Designing a minibinder against a RelE/ParE family toxin

A tryptophan on a helix stood at the heart of the binding site on this target, a type II toxin-antitoxin system RelE/ParE family toxin from Actinomycetes. Every structure and binding outcome described here was computed, with nothing measured at the bench.

Target sequence: MSDRYDLLVARPARRALTQELPIKIAMAVWELLDGALRNDPYRVGKPLRDPFVGQWVARRSSYRVRYRIDEDKHAVVVLDVRARADAYHPRRA

Starting binder, 84 residues: MSEKEREIERLEKEAEKLERKFMKHFRKELKKLQKLVERLEKKEGGEPDDKEKDKAFRKFSKKMRKEWKKYKKAEKKLKKAKAQ

A model of the two together, with the target as the first chain:
Amino acid sequence: MSDRYDLLVARPARRALTQELPIKIAMAVWELLDGALRNDPYRVGKPLRDPFVGQWVARRSSYRVRYRIDEDKHAVVVLDVRARADAYHPRRA
Amino acid sequence: MSEKEREIERLEKEAEKLERKFMKHFRKELKKLQKLVERLEKKEGGEPDDKEKDKAFRKFSKKMRKEWKKYKKAEKKLKKAKAQ
């Protein structure tokens, strides 16, 4: 019936999206979360190793998303979103 | 100017218009979502219910998805016209 995962967003990730990220980065993150991440979270990122087994990270040019996949709830839990430093200050040597 | 060049210019203007409209709408709706989540966190005297906050985020996303699709369709048309 439902192939798409539910999307749950933890408080740190909610704060990043609503308050901390530049608007263009927040738009890009939202597009990933509501699109590819919900459709296929196993392909969007890579699994982390110990001590973070069970968590995943998706990296893009301007941000990264840390998440876990809860199969019992058929949900992706977004744990953290961070902008990458070069996205704010693209050039300074 | 050729007919093809006029079509590309028209598609460029349409995509730019839709992008600006989406950004303006996204910024406005994101502010509304922020205020709603802040109210939900203050209203609960004890442990907050994350389900209401997730529902608010889903409603925001559903609304923005409609506008995003319009913009992406216009962008795809433009890319196709340039590639020929």

That tryptophan, W30, was surrounded by F26 from the binder's first helix and F60, S61, M64 and W68 from its second. The interface also reached the target's D6 to V9 strand and its helical stretch around R14. Each round changed the parent sequence, meaning the best design up to that point.

Round 1. F22Y and E38V changed the first helix, where F22 rested on target M27 and E38 grazed target Q19. Predicted affinity fell, and the pair was dropped. The variant could not be placed reliably on the target, so no contacts showed whether the added hydroxyl or the valine, a poor helix former, was responsible.

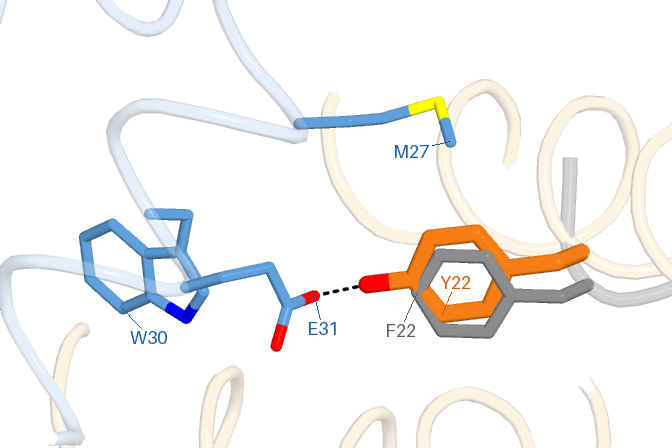
F22Y near target M27, W30 and E31, with the old side chain gray, the new one orange and the target's residues blue. The close-ups each come from a single predicted structure, whose polar contacts are dashed; a bond that most other predictions lack is treated as absent in the text.

Round 2. F26M and M64W exchanged aromatic and methionine side chains. F26 had packed against target I23, A26, M27 and W30, and M64 against W30. Predicted affinity was far lower, and neither change was kept. No dependable complex emerged. Losing a well-seated ring, crowding W30 with a second indole, or both could have explained it.

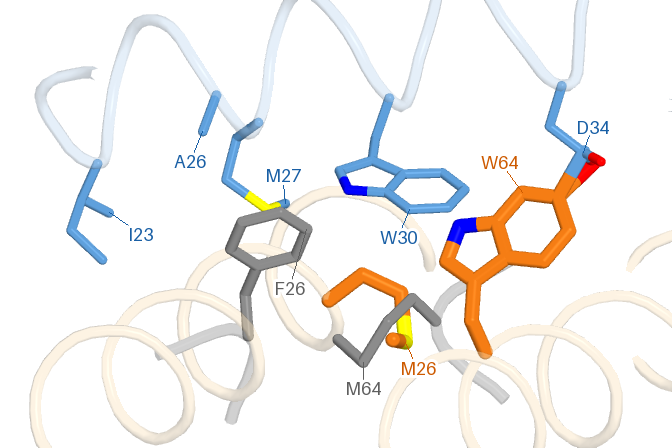
F26M and M64W with target I23, A26, M27, W30 and D34.

Round 3. S61Q lengthened a small polar residue that lay against target W30. This single change was predicted to impair binding severely, so serine stayed. The model settled on no convincing arrangement, probably because there was too little room beside the indole for glutamine.

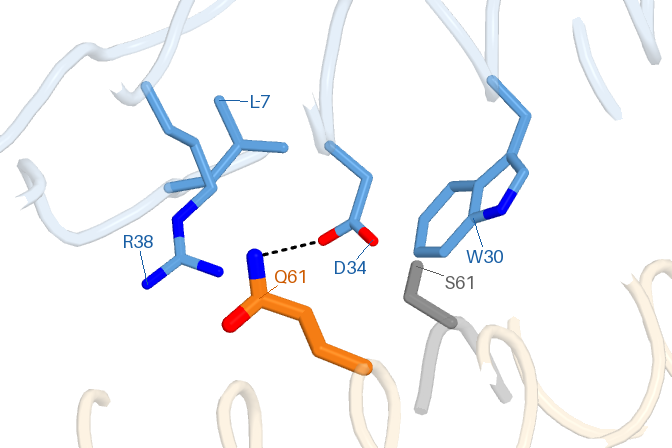
S61Q among target L7, W30, D34 and R38.

Round 4. F57V shortened the side chain that covered L7 and V9 on the target's strand. Predicted affinity fell steeply, and the parent sequence stood. There was no reliable complex to inspect, but valine plausibly lacked the ring's reach into this hydrophobic patch and offered no polar bond in exchange.

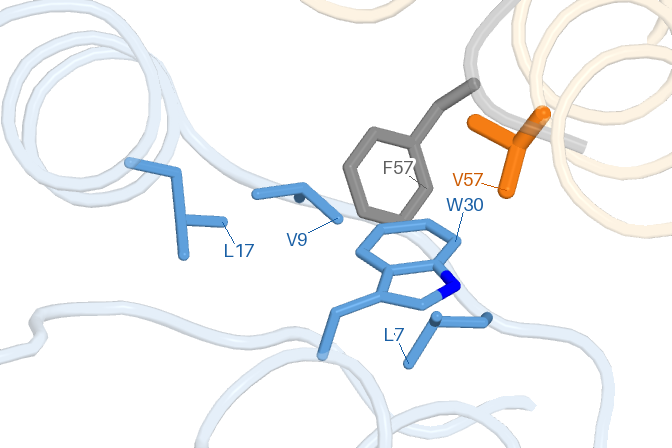
F57V facing target L7, V9, L17 and W30.

Round 5. V37M came with E75D. V37 had only brushed target R14, and E75 had no stable partner on the target. Predicted affinity rose, and both changes were carried forward. M37 now packed against R14, while D75 stayed out of contact. Elsewhere, binder Q34 gained a hydrogen bond to target R14, binder K51 formed a salt bridge with target D6, and binder D50 replaced D54 against target L8. Methionine reaching the arginine's aliphatic stem seemed the likelier cause, though it was not tested alone.

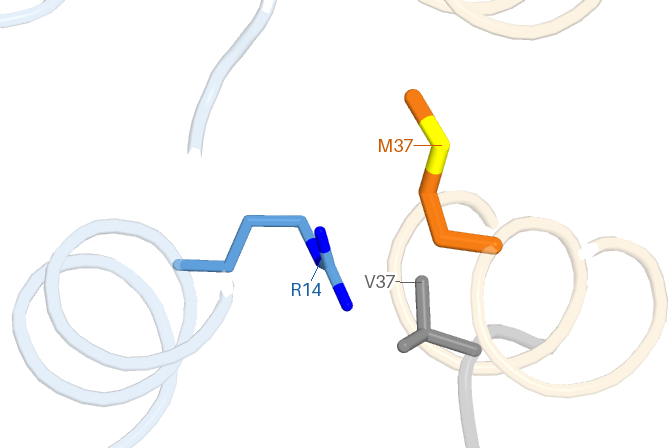
V37M beside target R14.

Round 6. D50I replaced an aspartate that touched target L8 and formed a salt bridge with target K73. The variant was superior by the score and became the parent sequence. I50 packed against target L8, K73 and A75. A hydrophobic side chain apparently suited the leucine, alanine and lysine stem well enough to outweigh the lost ion pair.

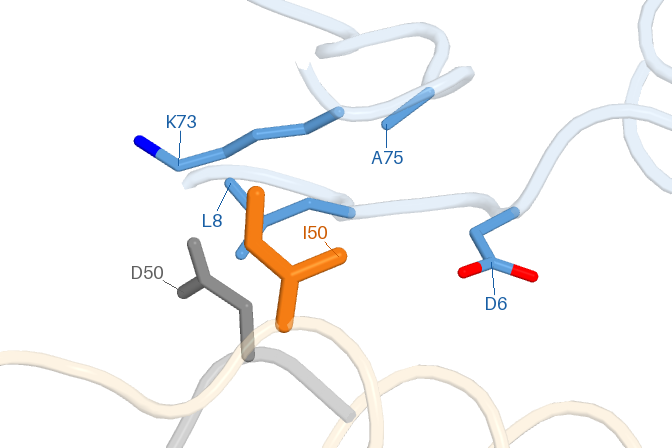
D50I with target D6, L8, K73 and A75.

Round 7. Q34D put an acid in place of a glutamine that lay against target R14 and T18 and hydrogen-bonded to the arginine. Predicted affinity was about the same, and the change was not adopted. D34 kept both neighbours and formed a salt bridge with R14. Binder R27 gained hydrogen bonds to the target backbone at L17 and T18, while binder I50 lost target A75. The cost of desolvating a charge may have offset the new bonds.

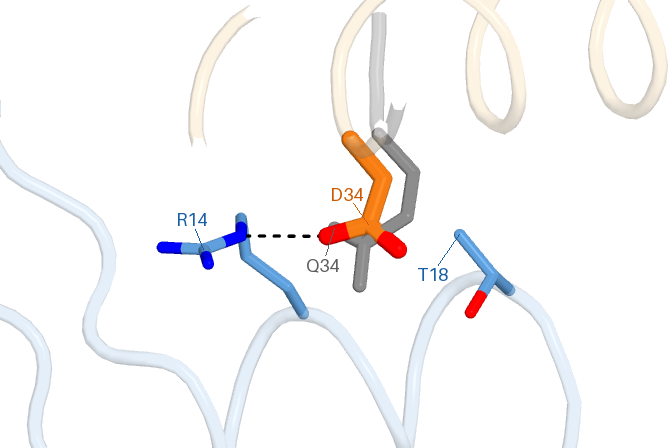
Q34D next to target R14 and T18.

Round 8. F26D and M37E introduced acids where F26 had contacted target I23, A26, M27 and W30, and M37 had leaned on target R14. The pair was far inferior by the score and was discarded. No trustworthy binding mode was found. Burying a carboxylate in the ring's hydrophobic seat was the more obvious suspect, although losing the methionine could have contributed.

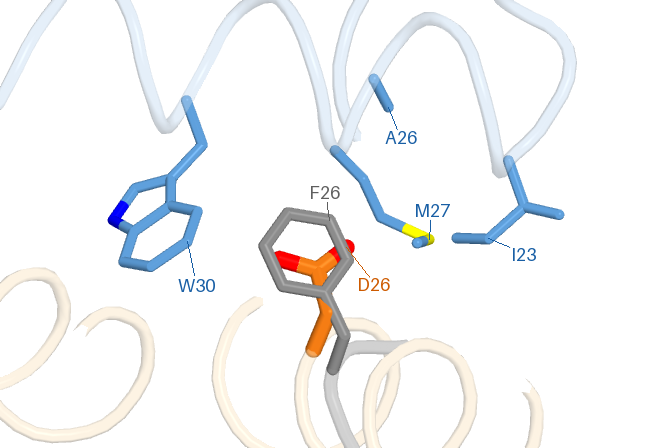
F26D, with the variant laid onto the earlier design's pose, near target I23, A26, M27 and W30.

Round 9. E19M and F22I replaced a glutamate salt-bridged to target K24 and a ring resting on target M27 and W30. Predicted affinity hardly moved, so the parent sequence was retained. M19 merely skimmed target M27, and I22 kept M27 but no longer reached W30. Neither the salt bridge nor this ring appeared essential, at least with hydrophobic replacements.

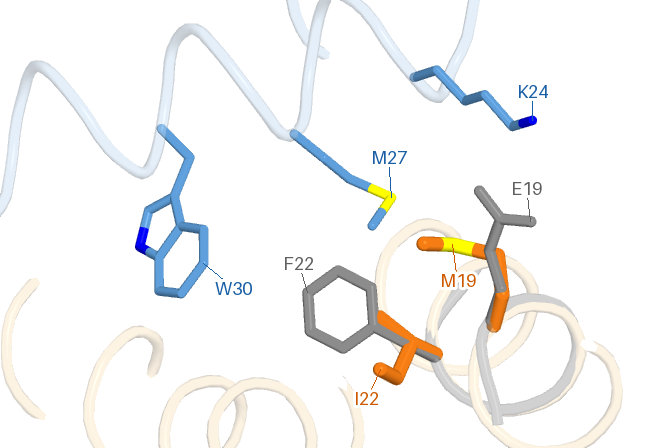
F22I and E19M with target K24, M27 and W30.

Round 10. L30I was paired with R65K. L30 had packed against target L17 and T18, while R65 formed a salt bridge with target D34 and sat near the like charge of target R4. Predicted affinity was much lower, and both were rejected. K65 preserved the salt bridge, but I30 lost L17. Binder M23, F26 and Q34 also lost, respectively, packing on target M27, packing on A26 and the hydrogen bond to R14. These losses along the first helix suggested that the beta-branched isoleucine had unseated it, without clearing the lysine.

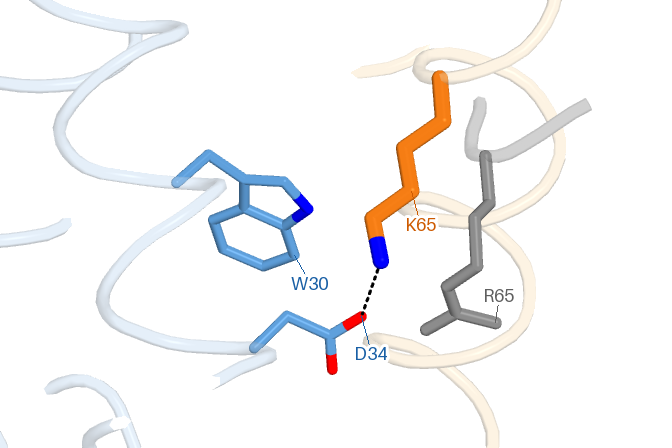
R65K near target W30 and D34.

Round 11. F26V and R27F moved the phenyl ring one position along the helix. F26 had sat among target I23, A26, M27 and W30, whereas R27 touched only I23. The changes were predicted to impair binding greatly and were abandoned. The binder's placement became uncertain. Presumably valine underfilled the site, and a ring pointing another way could not compensate.

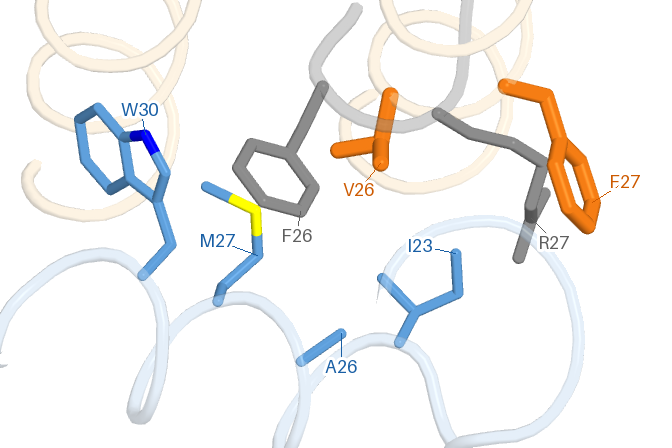
F26V and R27F beside target I23, A26, M27 and W30.

Round 12. R27K accompanied W68H. R27 had rested on target I23, and W68 had covered target M27, W30 and E31, with a hydrogen bond to E31. Predicted affinity held roughly level, and the parent sequence remained. K27 still touched I23, and H68 kept only the contacts with E31. Histidine's ring nitrogen may have preserved the useful interaction, leaving the indole's wider packing dispensable.

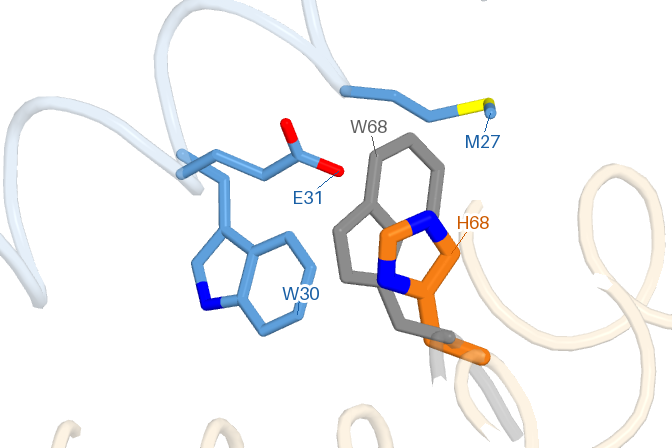
W68H with target M27, W30 and E31.

Round 13. E19P and F57D replaced the salt-bridge partner of target K24 and a ring that by then touched target L7, V9, W30 and D34. The variant was comparable by the score and was not taken forward. The binder had shifted: D57 lay against target L8 and hydrogen-bonded to the backbone of V9, and P19 met target M27. Binder F26 traded target I23 and A26 for L17, and binder R27 bonded to the target backbone at L17 and T18. Unlike valine, aspartate could accept a hydrogen bond from the strand, which together with the shift may have made up for the ring.

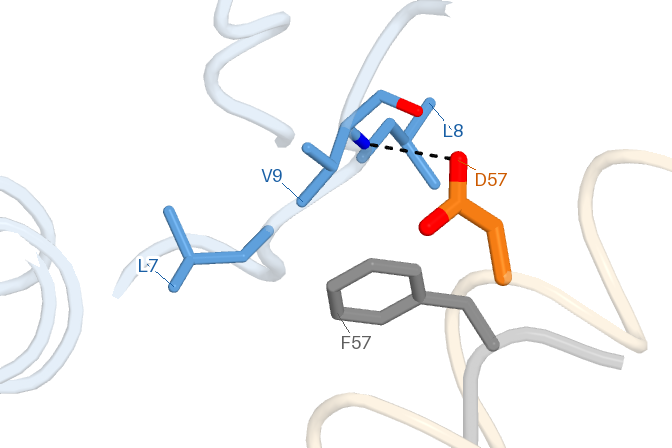
F57D, with the old binder laid onto the new pose, along target L7, L8 and V9.

Round 14. K62R and M64N changed the second helix, where K62 had no lasting target contact and M64 lay on target W30. Predicted affinity was higher, and both entered the parent sequence. N64 still touched W30, and R62 remained off the interface. Binder F57 gained target L17, while binder Q34 and I50 lost their packing on target R14 and A75, respectively. A shorter residue at 64 may have let the helix settle, consistent with the poor showing of tryptophan in round 2, but neither round isolated that position.

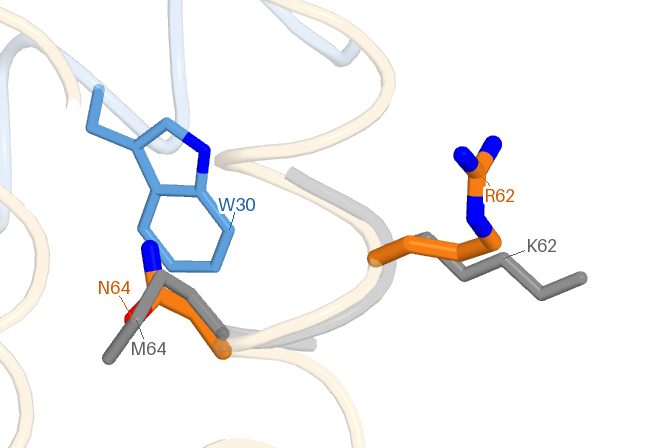
M64N and K62R shown with target W30.

Round 15. Q34D returned alongside D54N. Q34 now touched target T18 and Q19. D54 lay against the like-charged target D6, hydrogen-bonded to the backbone of target L7 and formed a salt bridge with target R38. Predicted affinity fell sharply, and the pair was set aside. D34 again paired with target R14, but N54 kept only the packing on D6. Binder K51 lost its bridge to D6, and binder F57 lost target L17 and W30. Since Q34D alone had been neutral, albeit in an earlier parent sequence, D54N was the likelier cause.

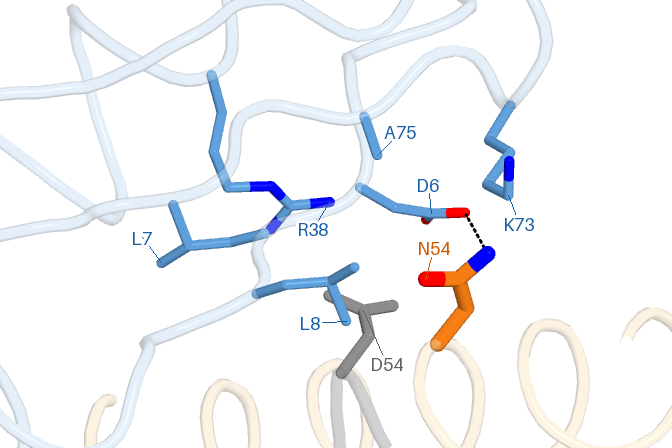
D54N among target D6, L7, L8 and R38.

Round 16. R27M and K53Y replaced two basic residues, R27 resting on target I23 and K53 just reaching target L7 and L8. Predicted affinity was essentially unchanged, and neither was kept. The new methionine still packed against I23, and Y53 made only glancing contact with target L7 and R14. A long aliphatic stem seemed sufficient at 27, while the tyrosine apparently found little to grip.

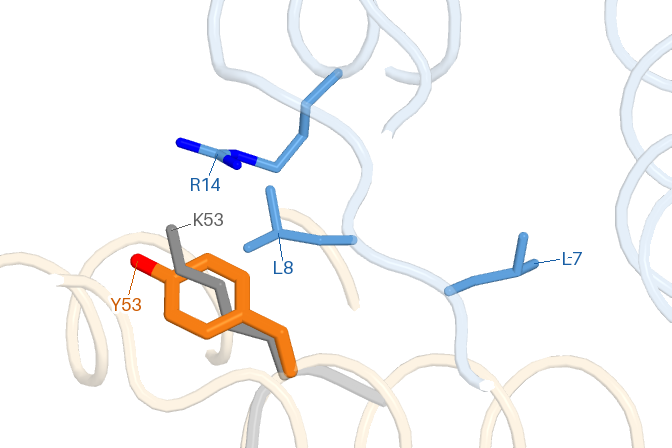
K53Y near target L7, L8 and R14.

Round 17. Q34E and D54E placed glutamates at two contact positions. Q34 had touched target T18 and Q19, and D54 had engaged target D6, R38 and the L7 backbone. Predicted affinity was lower, so the parent sequence stood. E34 kept T18 and hydrogen-bonded to Q19. E54 packed against target D6 and L8 but made neither the backbone bond nor the salt bridge. This suggested that length mattered at 54 as well as charge, though Q34E may have shared the blame.

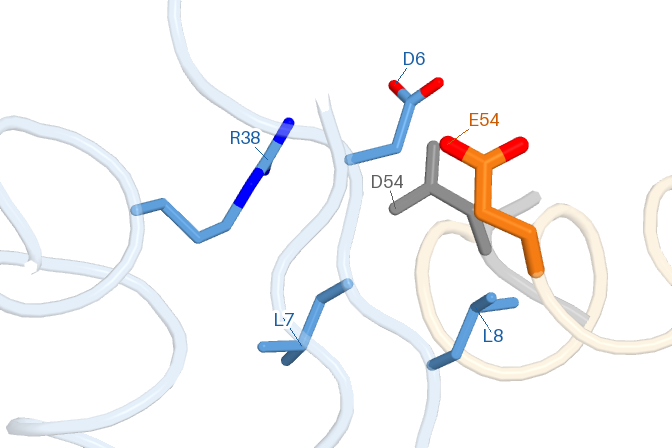
D54E with target D6, L7, L8 and R38.

The best design came from round 14 and carried V37M, D50I, K62R, M64N and E75D. It was far superior to the start by the score, and its interface was predicted with confidence.

Final sequence: MSEKEREIERLEKEAEKLERKFMKHFRKELKKLQKLMERLEKKEGGEPDIKEKDKAFRKFSRKNRKEWKKYKKADKKLKKAKAQ

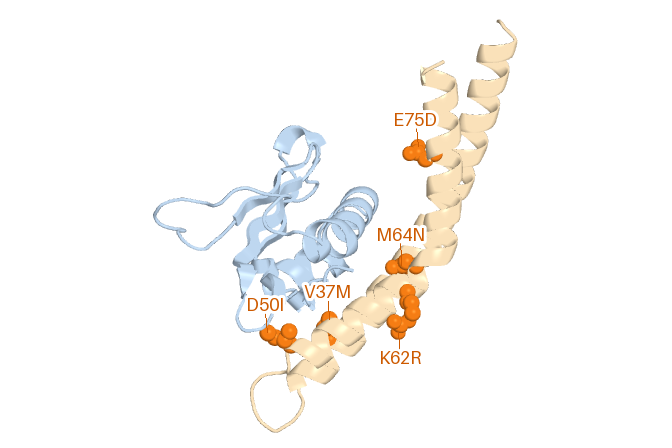
The whole final complex, with the target pale blue, the binder pale orange and the side chains that differ from the start as orange spheres.

The predictions favored a close-fitting collar around target W30. On the binder, that meant phenylalanine at 26, since every pair that replaced it did far worse, and a small serine at 61, which in the final model hydrogen-bonded to target W30 and D34. Binder F60, never varied, and a compact N64 also lined the collar. Leucine appeared preferable at binder position 30, against target L17 and T18, and methionine at 37, against target R14.

Along the target's strand, the predictions favored a hydrophobic isoleucine at binder position 50, an aspartate at 54 linking target R38 and the L7 backbone, and phenylalanine at 57, although aspartate was tolerated there alongside E19P in a shifted pose. Binder positions 19, 22, 27, 34, 53 and 68 each accepted some substitution without predicted gain. The clearest things to avoid were a longer side chain at 61 and valine at 57, followed, on the evidence of paired changes, by losing the ring at 26, beta-branching at 30, and neutralizing or lengthening the aspartate at 54.